# Design review: a minibinder for prefoldin subunit alpha

The target was prefoldin subunit alpha from *Halalkalicoccus paucihalophilus*.

Target sequence: MSMGGASPELQELSQQLQELDAQQNALEDEVESLQDEQAEITDAVSALDSLETGSTVQVPVGGGAYVRATVDDIDEVIVDVGGGFAAEQKRDDATETLQAKRNTLSERIDEIEAEIDEVSAEIDEVEQRAQQVQQQSQQQAMQQLQQQQNDEQ

Starting binder: MSREEIYEAAIDAKEEIQNFIASGGELVRDLFRFMLEVAAEKYGLSPRELKKERKKKRKDEEFREDVYEVLRAVKRGEDVEEALRRVKRRR

Folding the sequences together gives this model.
Amino acid sequence: MSMGGASPELQELSQQLQELDAQQNALEDEVESLQDEQAEITDAVSALDSLETGSTVQVPVGGGAYVRATVDDIDEVIVDVGGGFAAEQKRDDATETLQAKRNTLSERIDEIEAEIDEVSAEIDEVEQRAQQVQQQSQQQAMQQLQQQQNDEQ
Amino acid sequence: MSREEIYEAAIDAKEEIQNFIASGGELVRDLFRFMLEVAAEKYGLSPRELKKERKKKRKDEEFREDVYEVLRAVKRGEDVEEALRRVKRRR
Repeated sequence: MSMGGASPELQELSQQLQELDAQQNALEDEVESLQDEQAEITDAVSALDSLETGSTVQVPVGGGAYVRATVDDIDEVIVDVGGGFAAEQKRDDATETLQAKRNTLSERIDEIEAEIDEVSAEIDEVEQRAQQVQQQSQQQAMQQLQQQQNDEQ
Repeated sequence: MSREEIYEAAIDAKEEIQNFIASGGELVRDLFRFMLEVAAEKYGLSPRELKKERKKKRKDEEFREDVYEVLRAVKRGEDVEEALRRVKRRR
């Protein structure tokens, strides 16, 4: 003889909100991760602009350890071009490839932002419905109170 | 919230920001979110208001660049308050 929680409709709407909120959070996480990747590309372009053949660099080998190395030829830049392949490019070509990758990330971010907007509209619809259900409960309670007052006269 | 209000909140909570970065908050997006949460607590934003601010600040390129600079500066060993005051002053 449980005294009941929310109505079955409010329970369904609450579950939908939880699922939509989780979906929105995952999409926001993805956008923000892509923006972090864009920042790394910006750093790489800056590094290519400042490095020369003969520059000394520190190369990470893992575990927080680095080895000091010398740039052998700044016009032999290895860039990951997708599909598990890398290409050797001259510095200026590598910069152009990295900028194109950054632009592709921007296009993907725009697509995901549109998905976030769609999910937000769904959340608004579910919240509106939940508010309507609560208002119907308030109207029912007010009618019962008014009827109770009339019966007591 | 303005960027200035967010930076002031972060400066007020500089030890929390430092501990967050030291405990493995190494991603820009994590510091971005933490700074907004700190500001939201200081200025009394509801969860719904914080979500609106997160969306607005995600599209604010200058704010994202400032957060990135703070993270990199602290990772290089710069004092977190000094980094925060520098980005605040720049804006």

All structures and effects on binding here are computed predictions, presumably reasonable but never measured.

## Round 1: R29→T/R48→K

Mutating the starting binder with R29→T/R48→K was predicted to be deleterious. R29, in helix 2, had touched target D29, E32, S33 and D36, while R48, in helix 3, had formed salt bridges with target D124 and E127. The variant could not be placed reliably, perhaps because shorter side chains fell short of these partners.

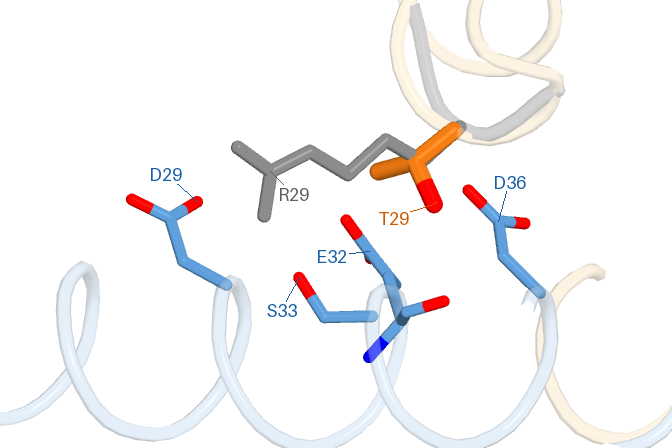
R29→T overlaid on the earlier pose near target D29, E32, S33 and D36, with the old side chain gray, the new orange and the target blue. Here and below, any dashes link polar atoms that lie close in one sampled model; the text goes by what most predictions agree on, which may be fewer bonds.

## Round 2: R29→N/R72→M

The R29→N/R72→M variant was expected to be a weaker binder than the start. It had no dependable pose. Neutralizing position 29 and removing helix 4's salt bridge from R72 to target D43 probably reduced attraction to the acidic surface.

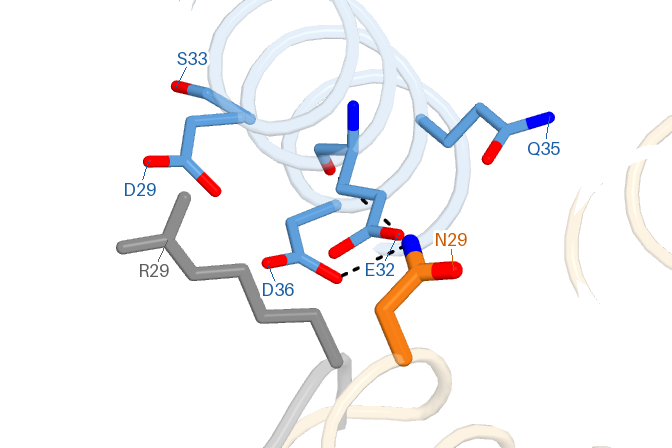
R29→N beside target D29, E32, S33 and D36.

## Round 3: R33→N/K51→R/R72→E

Together, R33→N/K51→R/R72→E were predicted to be strongly deleterious. Binder R33 had paired with target D29 and E32, K51 with target D21, and R72 with target D43. No clear pose emerged. Repulsion between the new glutamate and target D43 was one plausible cause.

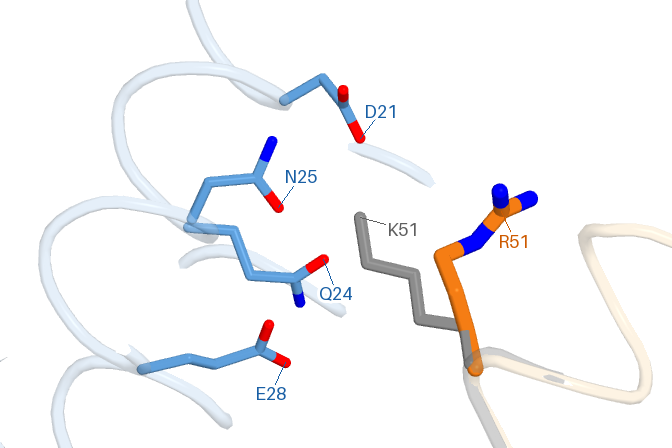
K51→R overlaid on the earlier pose near target D21 and Q24.

## Round 4: V28→R/F32→R

With V28→R/F32→R in helix 2, the design was expected to be a stronger binder, and it became the incumbent. The old hydrophobic residues had only grazed the target. R28 now lay against target D36 and A39 and formed salt bridges with E40 and D43, while binder R32 paired with target D36. These charge matches apparently outweighed salt bridges lost at binder R48, R54 and R58.

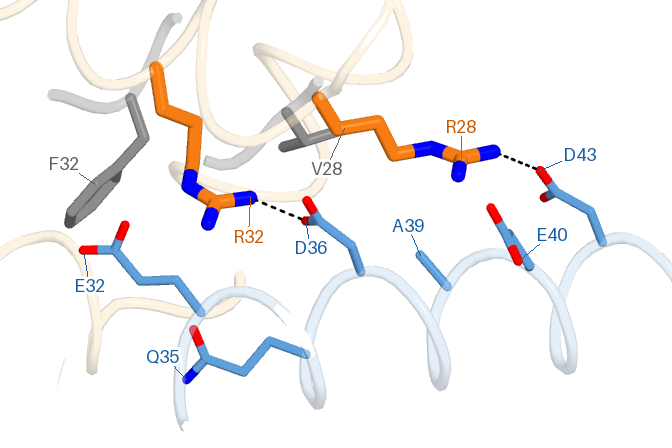
V28→R/F32→R facing target D36, A39, E40 and D43.

## Round 5: R28→A/R33→I/K42→E/R58→S

A much weaker binder than the incumbent was expected from R28→A/R33→I/K42→E/R58→S. Besides the salt bridges of R28 and R33, it gave up R58 in helix 3, which had rested on target V31 and E32 and paired with E113. Binder K42 had made no lasting contact. The combined loss of positive charge may explain why the pose became uncertain.

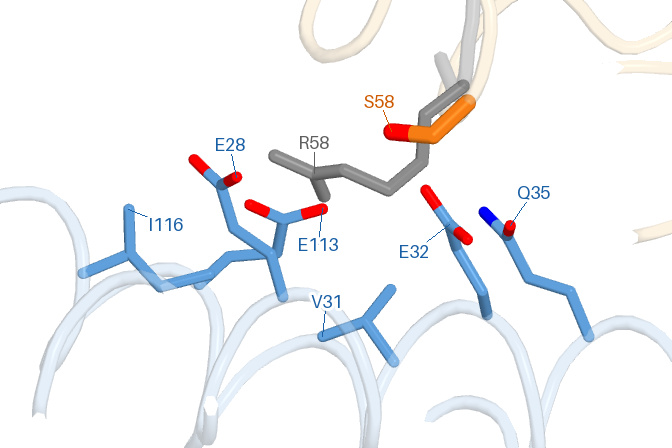
R58→S overlaid on the earlier pose near target V31, E32 and E113.

## Round 6: R33→K/K51→T/R72→K

R33→K/K51→T/R72→K was predicted to be highly deleterious. K33 kept the salt bridge to target D29 but not E32, and T51 hydrogen-bonded to target N25 instead of Q24. K72 no longer held target D43. A regained bridge from binder R54 to target D29 seemingly could not compensate.

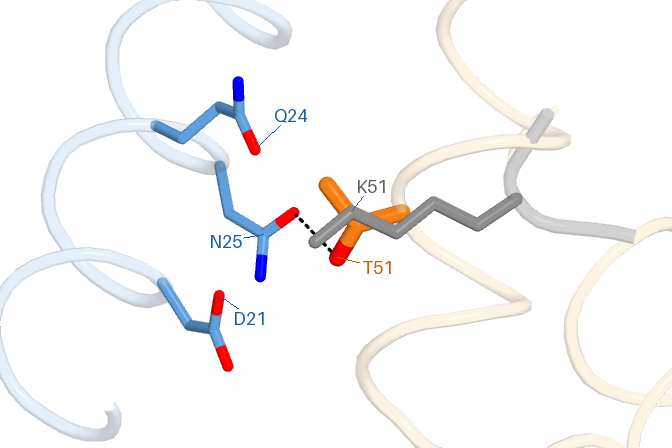
K51→T beside target D21, Q24 and N25.

## Round 7: R33→K/F34→K/K51→T/K55→H

The set R33→K/F34→K/K51→T/K55→H was predicted to be beneficial and was carried forward. In helix 3, the compact T51 sat against target Q24 and N25 and hydrogen-bonded to D21 and N25. H55 traded lysine's salt bridge with target D117 for packing and a hydrogen bond at E28. Binder R48 gained target D21, Q24 and I123, although R58 lost a backbone hydrogen bond to target Q35.

Binder K33 retained target D29, and K34 found no steady partner. Since round 6 also included R33→K/K51→T, the accompanying mutations evidently mattered.

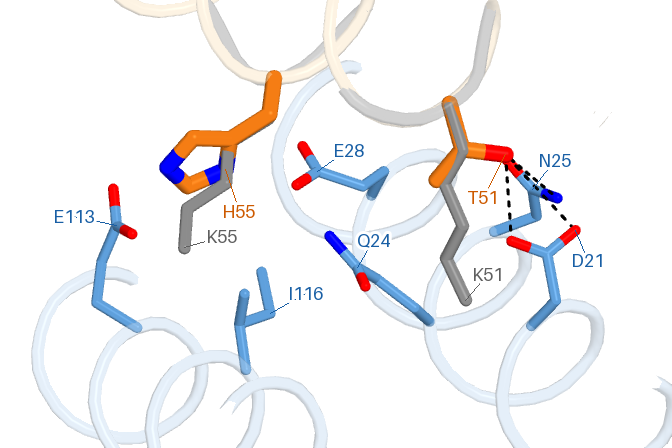
K51→T/K55→H near target D21, N25 and E28, with the old binder overlaid on the new pose.

## Round 8: T51→A/H55→A/L84→I

Against the new incumbent, T51→A/H55→A/L84→I was expected to give a far weaker binder. Alanines could not supply the side-chain hydrogen bonds to target D21, N25 and E28, a likely reason that no reliable pose remained. Binder L84, in helix 5, had lain outside the interface.

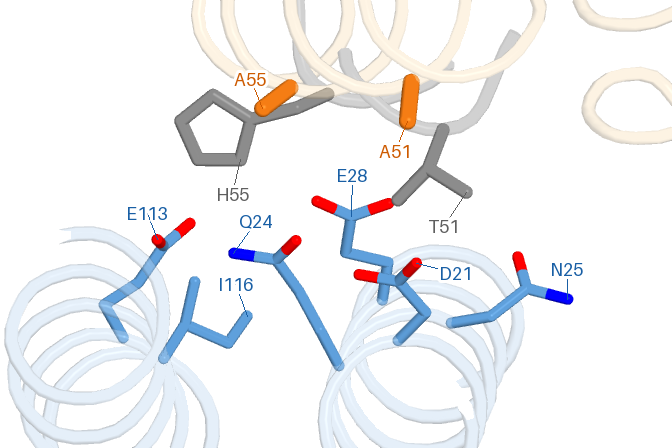
T51→A/H55→A opposite target D21, N25 and E28.

## Round 9: A10→V/R48→N/T51→A

The prediction for A10→V/R48→N/T51→A was strongly deleterious. Binder R48 and T51 had both engaged target D21 and Q24, whereas A10, in helix 1, had no stable contact. The complex was poorly defined, possibly because that patch lost both partners at once.

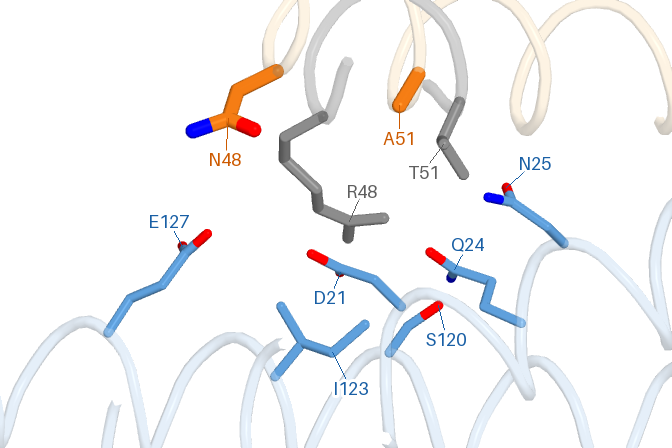
R48→N/T51→A near target D21, Q24, N25 and I123.

## Round 10: R32→K/K33→M

R32→K/K33→M was expected to yield a weaker binder. K32 paired with target E32 instead of D36, and the uncharged M33 let go of target D29. Binder R28, R29 and T51 also lost contacts, suggesting a looser fit beyond the mutated sites.

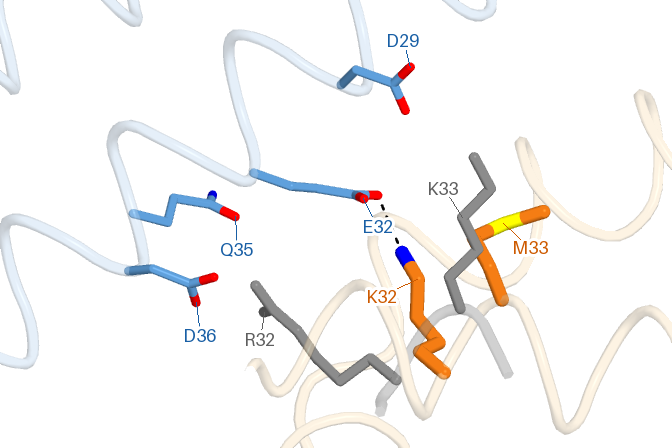
R32→K/K33→M beside target D29, E32 and D36.

## Round 11: T51→K/H55→K

Restoring the original lysines through T51→K/H55→K was predicted to be deleterious. They formed salt bridges with target D21 and D117, but histidine's contact with target E28 disappeared, and binder R48 lost target D21 and Q24. Despite gains in helix 4, local fit appeared to matter more here than added charge.

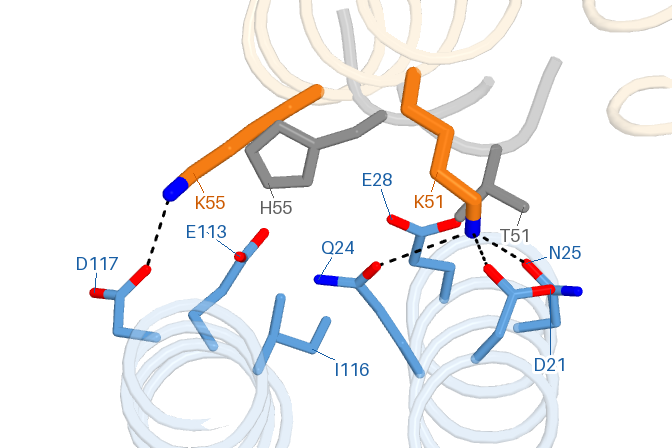
T51→K/H55→K near target D21, E28 and D117.

## Round 12: R28→Q/R32→L/R58→S

The R28→Q/R32→L/R58→S design was expected to be a much weaker binder. These arginines had formed salt bridges with target D43, D36, E28 and E113. Neutral replacements could not do so, which probably contributed to the uncertain placement.

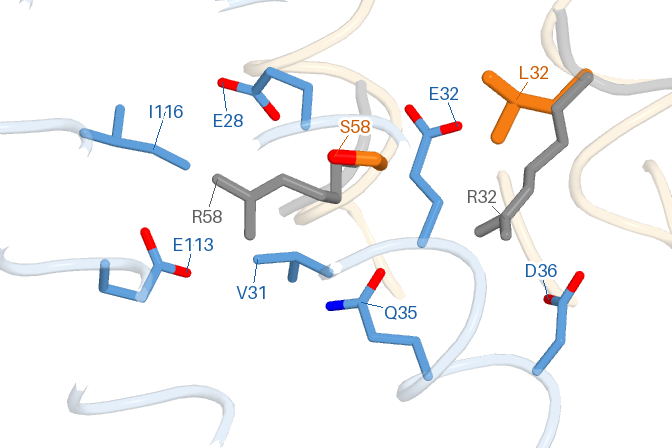
R32→L/R58→S overlaid on the earlier pose near target E28, D36 and E113.

## Round 13: R28→Q/T51→D/Y68→G

A large deleterious effect was predicted for R28→Q/T51→D/Y68→G. Binder R28 and Y68, the latter in helix 4, had both held target D43, and the new aspartate may have repelled target D21. Without a trustworthy pose, the cause stayed unresolved.

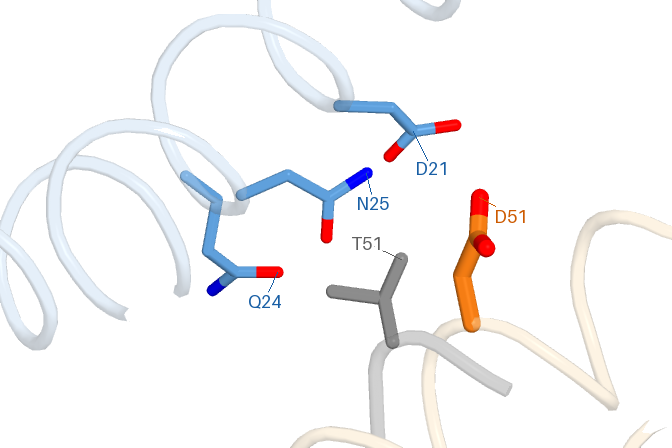
T51→D beside target D21, Q24 and N25.

## Round 14: R28→V/R32→I/T51→A/H55→A

Combining R28→V/R32→I/T51→A/H55→A was expected to produce a far weaker binder. Nonpolar residues replaced helix 2 partners of target D36 and D43 and helix 3 partners of target D21, N25 and E28. No convincing complex resulted, consistent with a surface that needs polar partners.

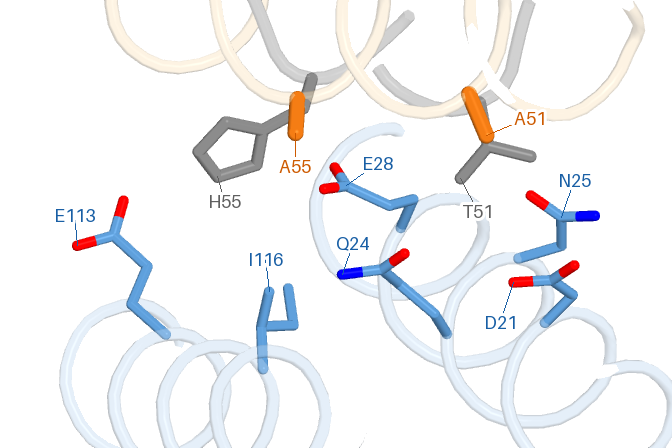
T51→A/H55→A near target D21, Q24, N25 and E28.

## Round 15: F20→L/R29→K/R72→K

F20→L/R29→K/R72→K was predicted to be beneficial, making this variant the incumbent. K29 preserved contacts with target E32 and D36, adding packing against D29 and a hydrogen bond to S33. Binder R32 gained a salt bridge to target E32, and R64 a hydrogen bond to target Q35, though some other contacts lapsed. Binder positions 20 and 72 had no persistent contact before or after, so K29 was the likeliest contributor, but it was not tested alone.

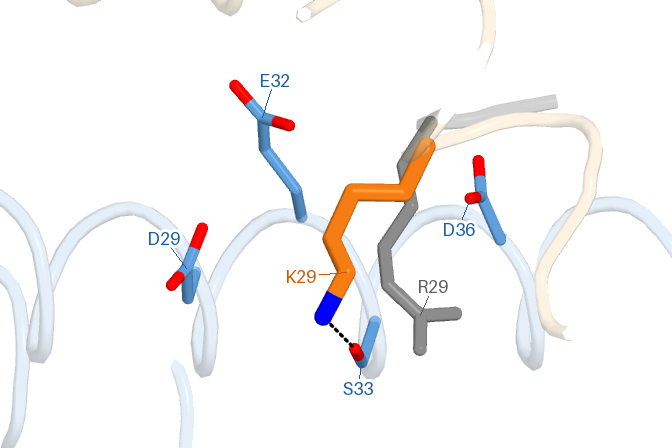
R29→K among target D29, E32, S33 and D36.

## Round 16: R54→E/R58→Q

In helix 3, R54→E/R58→Q was predicted to be severely deleterious. R54 had paired with target D29 and E32, and R58 with target E28 and E113. Reversing one charge and removing the other presumably made this acidic cluster repulsive, and the binder found no settled position.

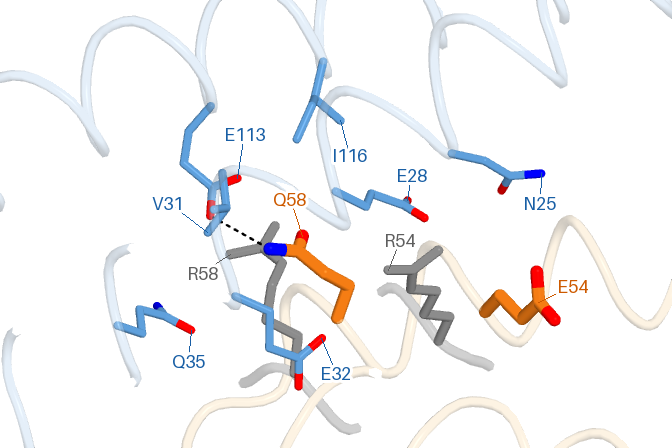
R54→E/R58→Q near target E28, E32 and E113.

## Round 17: E26→D/R28→K/Y68→L

A weaker binder was expected from E26→D/R28→K/Y68→L. Loop residue D26 brought negative charge close to target D36. K28 still touched target D36 but lacked arginine's salt bridge to D43, and binder L68 lost tyrosine's marginal contact there. Both repulsion and shorter reach may have contributed.

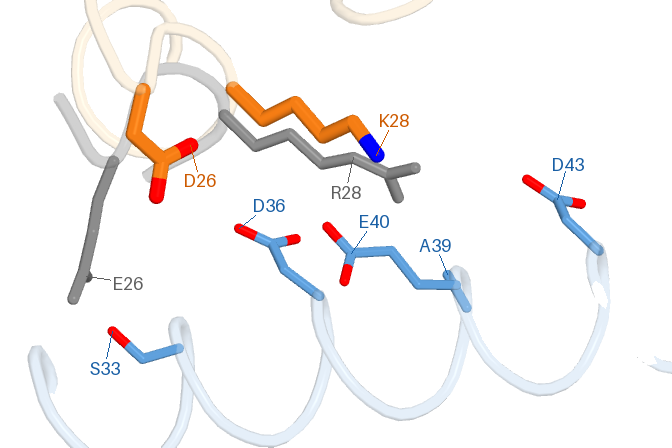
E26→D/R28→K near target S33, D36 and D43.

## Round 18: R32→F/T51→K/R54→K

The mutations R32→F/T51→K/R54→K were predicted to be strongly deleterious. F32 merely brushed target E32, and K54 kept none of arginine's hold on target E28, D29 and E32. As in round 11, binder K51 paired with target D21 while R48 lost it, suggesting competition for that carboxylate.

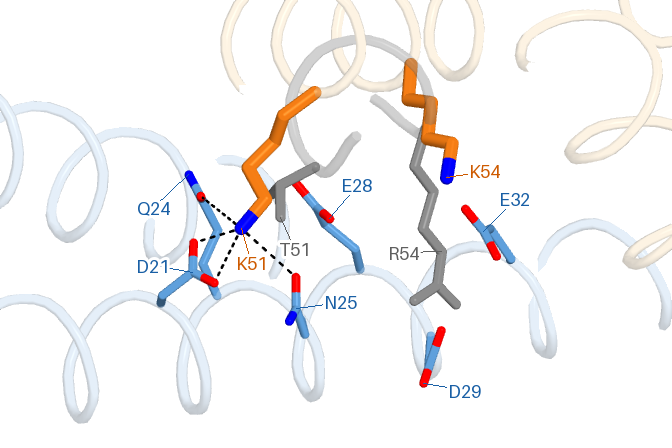
T51→K/R54→K near target D21, N25, D29 and E32.

## What the predictions favor

The best design came from round 15 and was expected to be a far stronger binder than the start. It carried F20→L/V28→R/R29→K/F32→R/R33→K/F34→K/K51→T/K55→H/R72→K, and its interface was modelled with confidence.

Final binder: MSREEIYEAAIDAKEEIQNLIASGGELRKDLRKKMLEVAAEKYGLSPRELTKERHKKRKDEEFREDVYEVLKAVKRGEDVEEALRRVKRRR

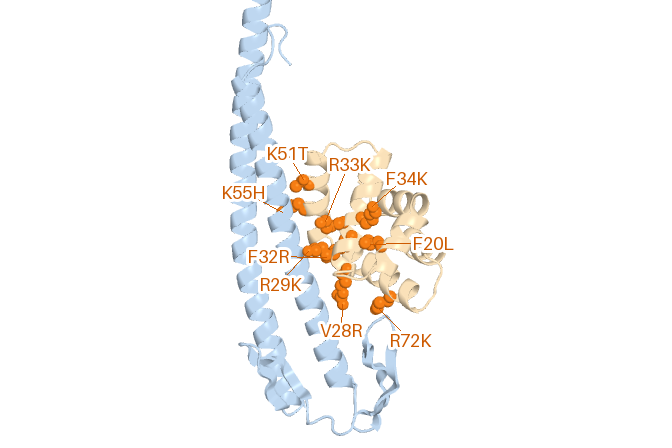
The final complex, with the target pale blue, the binder pale orange and side chains that differ from the start as orange spheres.

The predictions favored positive side chains along the target's acidic helices. On binder helix 2, that meant arginines at 28 and 32 for target E32, D36 and D43, with lysines at 29 and 33 near target D29. On helix 3, it meant R48 for target D21, and R54 and R58 for target E28, D29, E32 and E113. Binder R64, never mutated, engaged target Q35 and D36.

At binder positions 51 and 55, the shorter hydrogen-bonding pair of threonine and histidine suited target D21, Q24, N25 and E28 better than lysines or alanines did.

The predictions disfavored acidic residues facing this surface, neutral replacements for its basic partners, and variants with lysine in place of arginine at 28, 32, 48 or 54. Every round combined mutations, so these single-position preferences remain inferences.